Substitutions in a minibinder against an actinomycete cysteine methyltransferase

Target, a cysteine methyltransferase from Actinomycetes (possibly one domain of it): MERVREPDEFAERVLDLVERIPPGMVMSYGDVAEYLGEGGPRQVGRVMSLWGGGVPWWRVIRADGSAPPGHEARARAHWREEGTALRGDRVDMRHARWPGP

Starting binder, 90 residues: SLSEEFMKYLKENGVTDEQTLKKLEAAEEFLKELEEEGKLLEFLENFDGDETEKRAEKFVEKNGEFSSLDDFIDYIMFYLSDYNEYLDNQ

Predicted structure:
Amino acid sequence: MERVREPDEFAERVLDLVERIPPGMVMSYGDVAEYLGEGGPRQVGRVMSLWGGGVPWWRVIRADGSAPPGHEARARAHWREEGTALRGDRVDMRHARWPGP
Amino acid sequence: SLSEEFMKYLKENGVTDEQTLKKLEAAEEFLKELEEEGKLLEFLENFDGDETEKRAEKFVEKNGEFSSLDDFIDYIMFYLSDYNEYLDNQ
Repeated sequence: MERVREPDEFAERVLDLVERIPPGMVMSYGDVAEYLGEGGPRQVGRVMSLWGGGVPWWRVIRADGSAPPGHEARARAHWREEGTALRGDRVDMRHARWPGP
Repeated sequence: SLSEEFMKYLKENGVTDEQTLKKLEAAEEFLKELEEEGKLLEFLENFDGDETEKRAEKFVEKNGEFSSLDDFIDYIMFYLSDYNEYLDNQ
């Protein structure tokens, strides 16, 4: 399958922000878009799906504290390693949410 | 269908649920259809456009594996993320 082009300026801004999320903290897809003042959660999700493998992708999650489908076990392993506050199977957003730099 | 090598990668990463694998196969089928038509890159660059949504909605209606368009888009993103990571690790 053909691979997409290099990240554009928006994608680079997303990836740069995600690299700055501290261990044990998270942002939702919507939080990232809101901080950047551009795009929405779906556009951030697109960037993460295409280029997110090289950044701490487990720190970008759904607003309800859940990982994207198919990544739950992998994300949970990272969350436990980093001491991310959890609430059941989800991140405790009240305590782990990072407001941005 | 998903390749044996990619299936092995998925299983090594804990993706073993039969229904999940069927949804990933459907996502791959959709993306390959776009690629055969020369429309894959346009879809990926225009992920949120009206034409993109209409095409995805038609696929969801025909396929029957997804509960909603959002469910399908989630699996498109799941497929892309893991497939790109798989390729980077070869």

All structures and binding effects described here were predicted by computation, and none is an experimental result.

1. The first candidate changed the binder from E to K at position 4 and E to D at position 53. E4 had no lasting target contact, while E53 in helix 4 formed a salt bridge with target R42. It ranked lower than the starting design, which remained the baseline. No reliable bound structure emerged, so the cause was unclear.

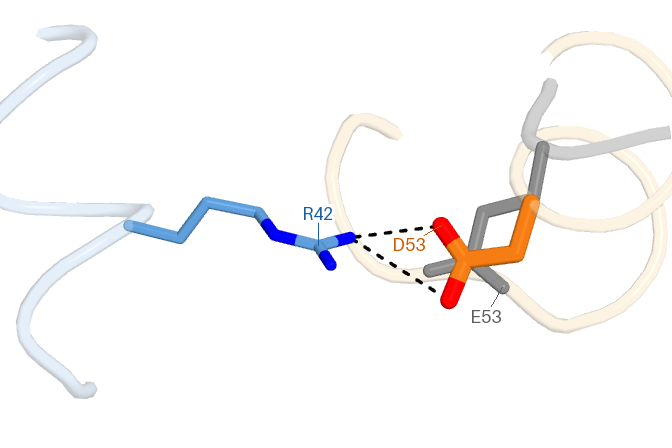
E to D at position 53 beside target R42, with the old side chain gray, the new one orange and target residues blue. Only one of the repeated predictions is pictured each time, with dashes for its possible hydrogen bonds; the text follows the consensus of the predictions, so the two can differ.

2. L to N at position 31 was paired with L to I at position 80. L31 in helix 2 had rested against target M1, and L80 in helix 5 against target L50. Predicted binding was sharply reduced, and the complex could not be modelled with confidence. A polar amide may have been a poor partner for methionine, although the β-branched isoleucine could also have contributed.

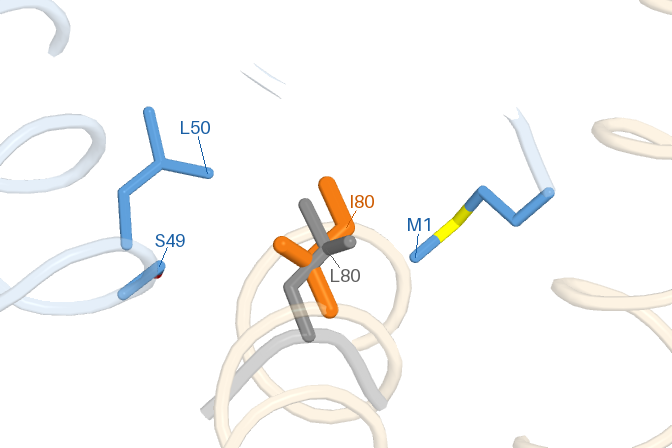
L to I at position 80, with target M1, S49 and L50.

3. Helix 5 received M to F at position 77 and F to A at position 78. M77 had lain against target G45 and S49, and F78 against the target's P69, G70 and H71 loop region. This candidate ranked far higher and became the baseline. F77 additionally reached target R42 and R46, while A78 only grazed P69 and H71. Binder V15 now met target G70, and the backbone of N13 hydrogen-bonded to target R74. Removing the ring at 78 may have let the loop settle closer, but neither substitution was tested alone.

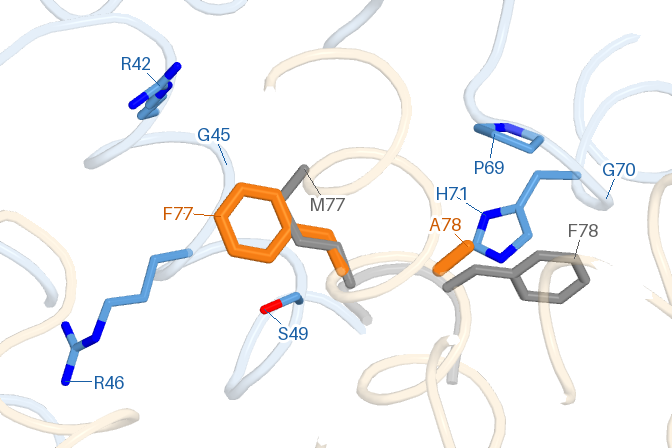
M to F at position 77 and F to A at position 78, with target R42, G45, R46, S49 and P69 to H71.

4. The substitutions were L to V at position 40, F to Q at 47, Y to F at 75 and L to T at 80. On the target, L40 had contacted M1 and E2, F47 R42, and Y75 P69, while L80 skimmed S49 and L50. The ranking fell steeply. F75 kept P69 and T80 lay against S49, but V40 and Q47 disengaged, and binder L44 lost target V4 and R46. A new salt bridge from binder E45 to R46 apparently could not offset the lost nonpolar contacts.

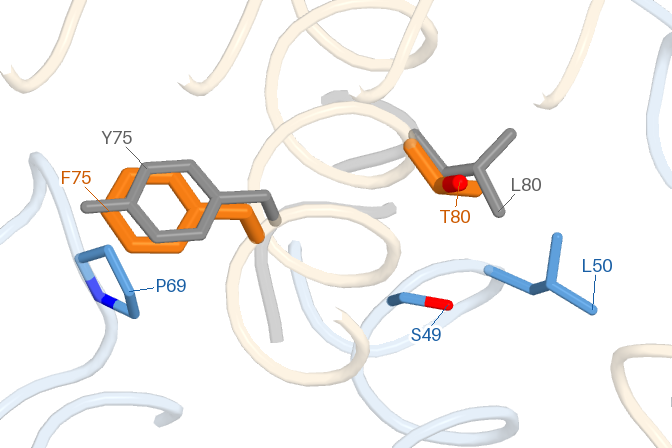
L to T at position 80 and Y to F at position 75, with target S49, L50 and P69.

5. Helix 5 took D to M at position 70 and E to F at position 85. D70 had formed a salt bridge with target R42, and E85 had brushed target R74. Predicted binding was reduced. F85 reached target G53 and W57, but M70 hardly met R42. The lost charge pair probably outweighed the new aromatic contact.

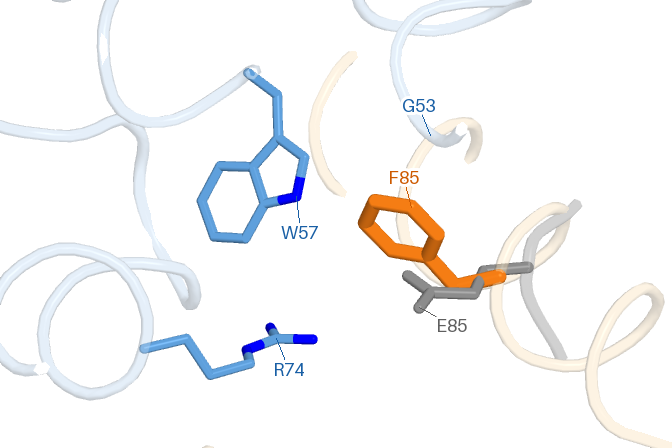
E to F at position 85, with target G53, W57 and R74.

6. N to D at position 13 came with D to S at position 74. N13 in helix 1 had touched target R74 and hydrogen-bonded to it through the backbone. Binder D74 had paired with target R62 and lain against P69. The candidate ranked far lower. D13 formed a salt bridge with R74, while S74 kept only P69, suggesting that the new bridge was no replacement for the one to R62.

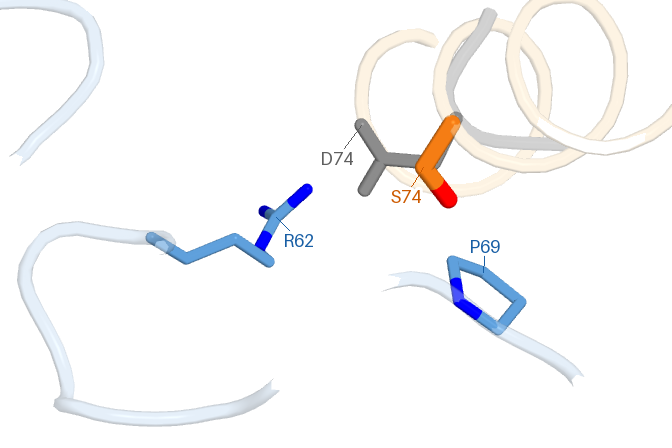
D to S at position 74, with target R62 and P69.

7. This candidate carried E to A at position 45 and D to F at position 82. E45 in helix 3 had grazed target V4 and R46. D82 in helix 5 had a hydrogen bond to target H71 and a salt bridge to R74. Predicted binding improved, and both substitutions entered the baseline. A45 made little contact, but F82 lay on target G70 and H71. Binder A78, Y83 and L87 engaged target P69, M1 and R3, respectively. Broader packing may have repaid the polar bonds to H71 and R74 that were lost.

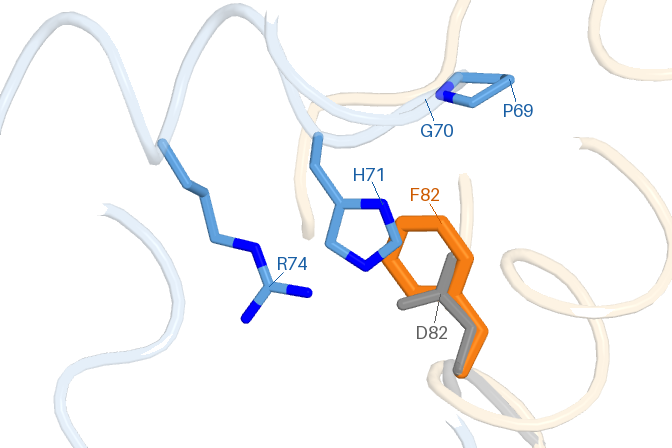
D to F at position 82, with target P69, G70, H71 and R74.

8. N to Q at position 13 was combined with F to L at position 82. N13 had by then only brushed target R74, while F82 covered G70 and H71. Predicted binding was essentially unchanged, and the baseline was kept. Q13 skimmed target A73 and R74, L82 retained H71, and binder L87 left target R3. A nonpolar side chain against H71 seemed sufficient, even without a ring.

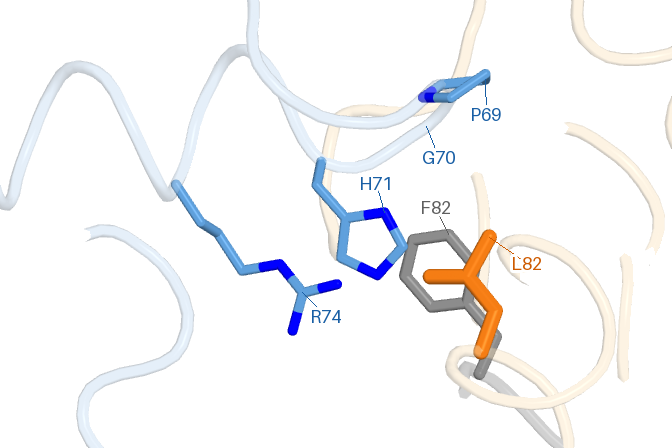
F to L at position 82, with target P69, G70, H71 and R74.

9. The binder was changed from L to F at position 41 and E to D at position 53. L41 in helix 3 had touched target E2, and E53 had paired with target R42. The result ranked below the baseline. D53 preserved the salt bridge, while F41 moved onto target V4 and binder L44 lost that contact. The ring may have displaced a better-fitting leucine.

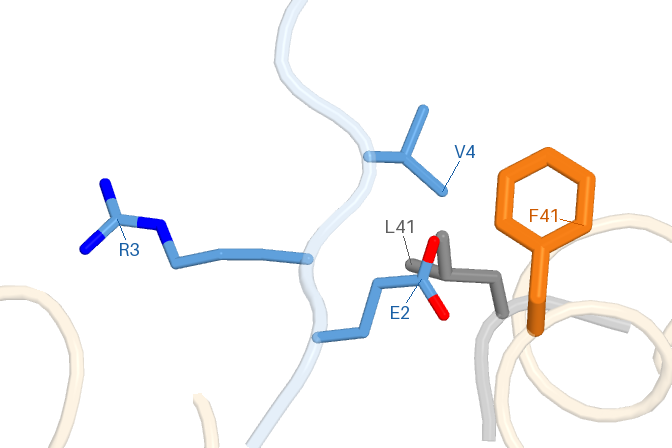
L to F at position 41, with target E2, R3 and V4.

10. L to F at position 31 accompanied F to W at position 47. L31 had rested on target M1, and the loop residue F47 had lightly touched target R46. This candidate ranked lower. F31 kept M1 and W47 spread over R42 and R46, but binder E35 lost M1 and its hydrogen bond to the backbone of target E2. The added bulk may have shifted the target's N-terminus.

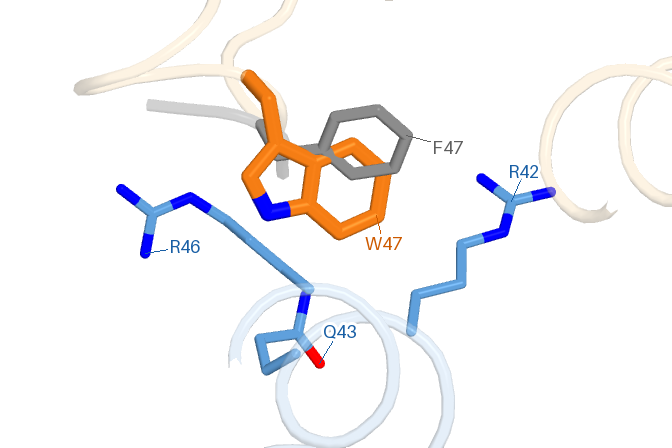
F to W at position 47, with target R42, Q43 and R46.

11. The substitutions were E to F at position 35 and F to H at position 82. E35 in helix 2 had touched target M1 and hydrogen-bonded to the E2 backbone, despite their like charges. F82 had covered target G70 and H71. Predicted binding dropped markedly. H82 kept both contacts, but F35 made none that lasted, and binder L41 and L87 left target E2 and R3. A loosened hold on the N-terminus was a plausible cause.

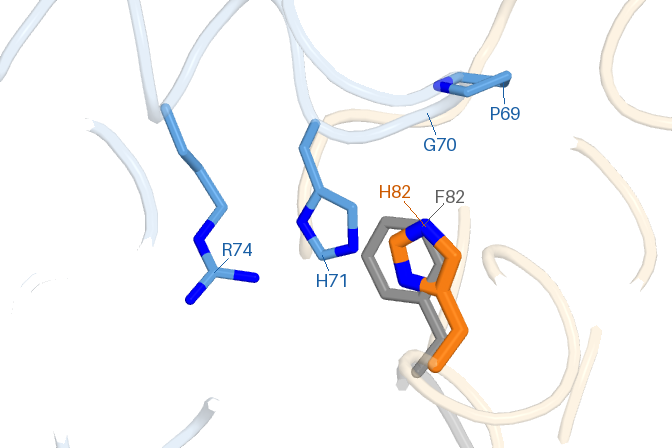
F to H at position 82, with target P69, G70, H71 and R74.

12. This candidate combined M to I at position 7, F to Y at 43, E to D at 53 and F to M at 77. M7 and F43 had no persistent target contacts. E53 had paired with target R42, and F77 had spanned R42, G45, R46 and S49. It ranked higher, and all four were carried forward. I7 and Y43 stayed off the target, D53 kept its bridge, and M77 touched just G45 and S49. New hydrogen bonds joined the binder's F47 backbone to target R42, and binder Y83 to the target's M1 backbone. These may explain the gain, though no single substitution could be credited. The ring at 77 was evidently dispensable.

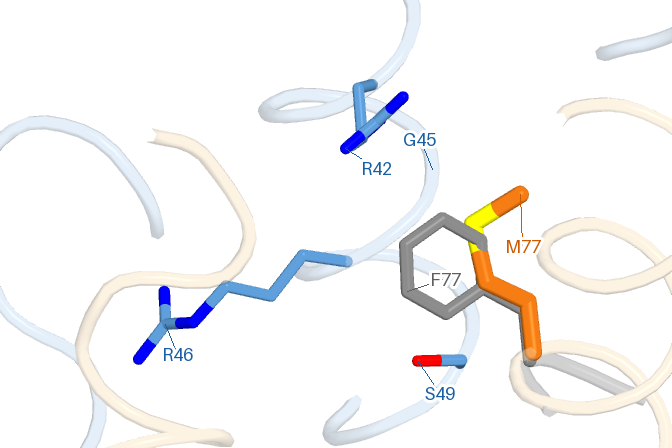
F to M at position 77, with target R42, G45, R46 and S49.

13. The changes were E to N at position 35, L to N at 41, L to I at 44 and D to N at 48. On the target, E35 had held M1 and E2, L41 had touched E2, L44 had contacted V4 and R46, and D48 had hydrogen-bonded to Q43. The candidate fell far below the baseline. N35 disengaged, N41 only grazed E2, I44 kept the backbone bond to R46 but lost V4, and N48 touched Q43 without a hydrogen bond. The losses around the target's N-terminus probably added up.

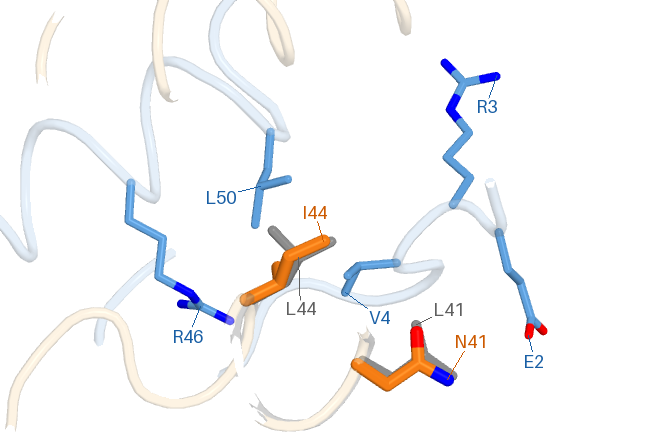
L to I at position 44 and L to N at position 41, with target E2, R3, V4, R46 and L50.

14. E to Y at position 28 joined A to Y at 78, N to D at 84 and D to E at 88. E28 had brushed target M1, and A78 had sat against target P69. N84 had hydrogen-bonded to target R3, with which D88 formed a salt bridge. Predicted binding was greatly reduced, with no dependable placement on the target. Tyrosine may have crowded P69, but the cause remained unresolved.

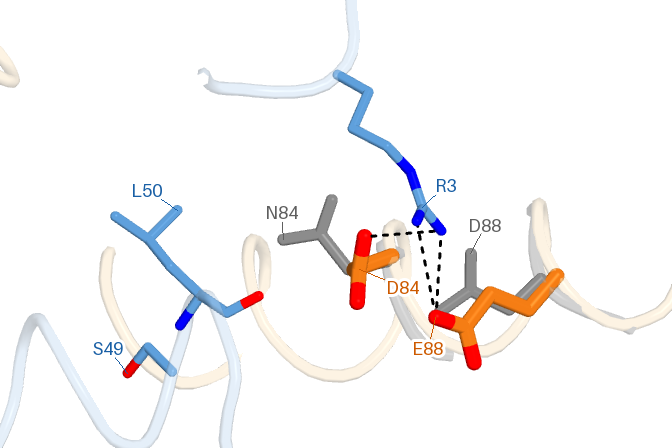
N to D at position 84 and D to E at position 88, with target R3, S49 and L50.

15. L to W at position 44 was tried with D to K at position 88. L44 had lain on target V4 with its backbone bonded to R46, and D88 had paired with target R3. The ranking was much lower. W44 only skimmed R46, K88 made no stable contact, and binder F47 lost its backbone bond to target R42. Tryptophan was probably too large, and lysine would be expected to repel R3.

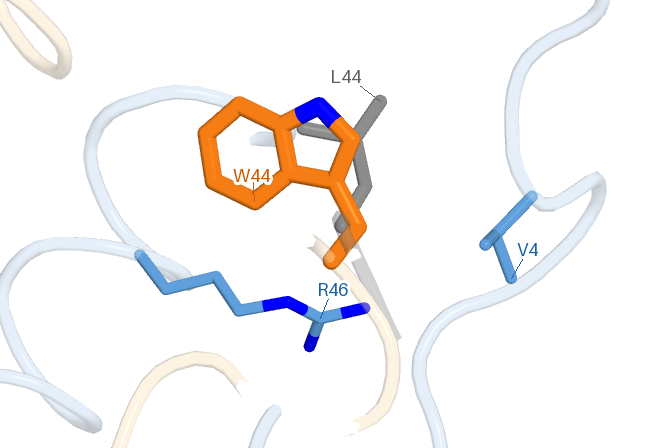
L to W at position 44, with target V4 and R46.

16. The binder received E to H at position 35, F to E at 47, D to Y at 74 and A to H at 78. On the target, E35 had engaged M1 and E2, F47 R42 and R46, D74 R62 and P69, and A78 P69. It ranked far lower and gave no trustworthy complex. Removing the acid facing R62 while enlarging two side chains beside P69 may have contributed.

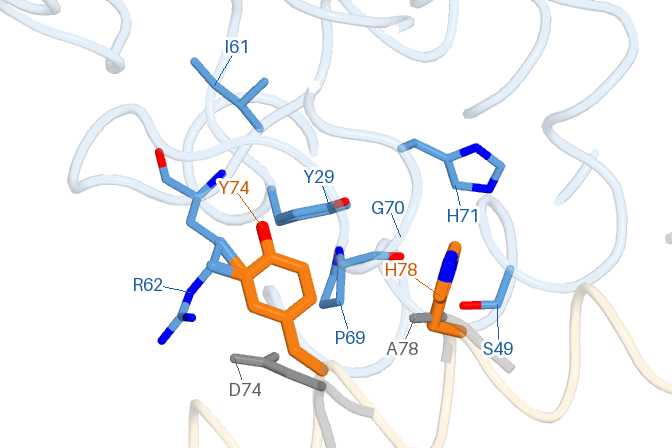
D to Y at position 74 and A to H at position 78, with target residues including R62, P69, G70 and H71.

17. E to A at position 35 was paired with L to M at position 40. Both original residues had touched target M1, and E35 had also bonded to the E2 backbone. Predicted binding was reduced. M40 contacted M1 and E2, but A35 lost touch with the target, and binder Y83 lost its hydrogen bond to M1. Extra packing apparently did not replace the two bonds to the target's backbone.

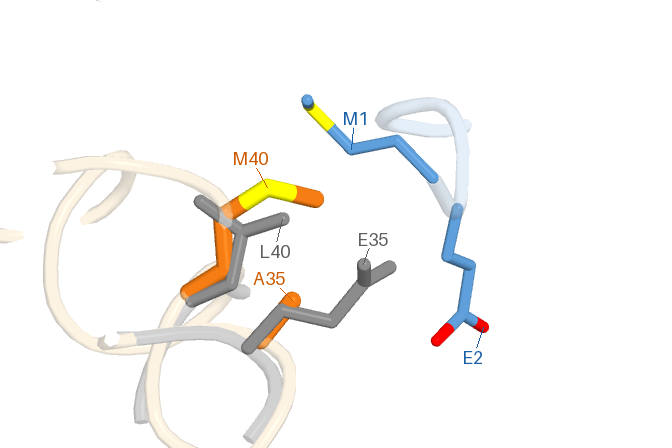
L to M at position 40 and E to A at position 35, with target M1 and E2.

18. This candidate had E to M at position 35 and A to L at position 78. E35 had held target M1 and E2, and A78 had rested on target P69. It ranked far beneath the baseline, and its bound structure was uncertain. Methionine could not supply the glutamate's hydrogen bond, and leucine may have crowded the loop, but these effects could not be separated.

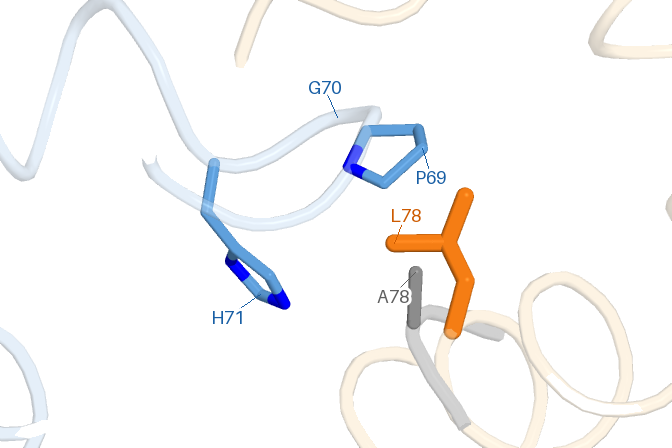
A to L at position 78, with target P69, G70 and H71.

19. The substitutions were E to I at position 35, L to N at 40, Y to V at 79 and N to H at 84. E35, L40 and Y79 had all contacted target M1, and N84 had hydrogen-bonded to target R3. A large reduction in predicted binding followed. I35, N40 and V79 all left the target, H84 turned to target L50, and binder L44 lost target V4 and R46. Dismantling the site around M1 was the likely reason.

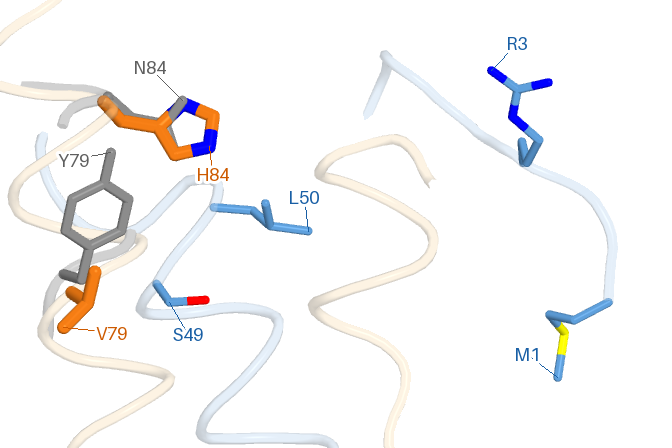
N to H at position 84 and Y to V at position 79, with target M1, R3, S49 and L50.

The best design was candidate 12, which ranked far higher than the start and had a confidently predicted interface. It retained M to I at position 7, F to Y at 43, E to A at 45, E to D at 53, F to A at 78 and D to F at 82, with position 77 back at methionine.

Final binder: SLSEEFIKYLKENGVTDEQTLKKLEAAEEFLKELEEEGKLLEYLANFDGDETDKRAEKFVEKNGEFSSLDDFIDYIMAYLSFYNEYLDNQ

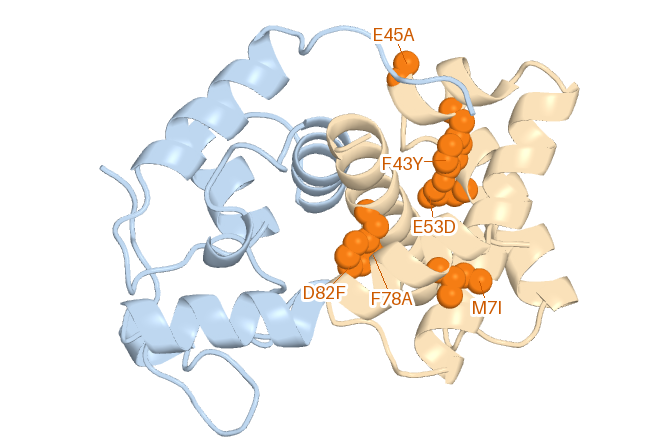
The whole final complex, with the target pale blue, the binder pale orange and side chains that differ from the start as orange spheres.

Because substitutions always came in groups, the preferences at single positions are inferences. The predictions favored enclosing target M1 with binder L31, L40, Y79 and Y83, and placing leucines at 41 and 44 against target E2 and V4. They also favored E35, which bonded to the E2 backbone: every candidate that replaced it ranked lower, despite the nearby like charge.

Facing the target's arginines, the predictions favored acids at binder positions 53 and 70 for R42, 74 for R62 and 88 for R3, supported by N84 at R3 and F47 against R42 and R46. Either glutamate or aspartate could form the bridge from 53. Methionine or phenylalanine at 77 suited target G45 and S49. Along target P69 to H71, the preferred pairing was a small alanine at 78 with nonpolar phenylalanine or leucine at 82.

The predictions disfavored polar or shorter replacements around target M1, extra bulk at binder positions 41, 44 and 78, and removing or reversing the charges that faced target R3, R42 and R62.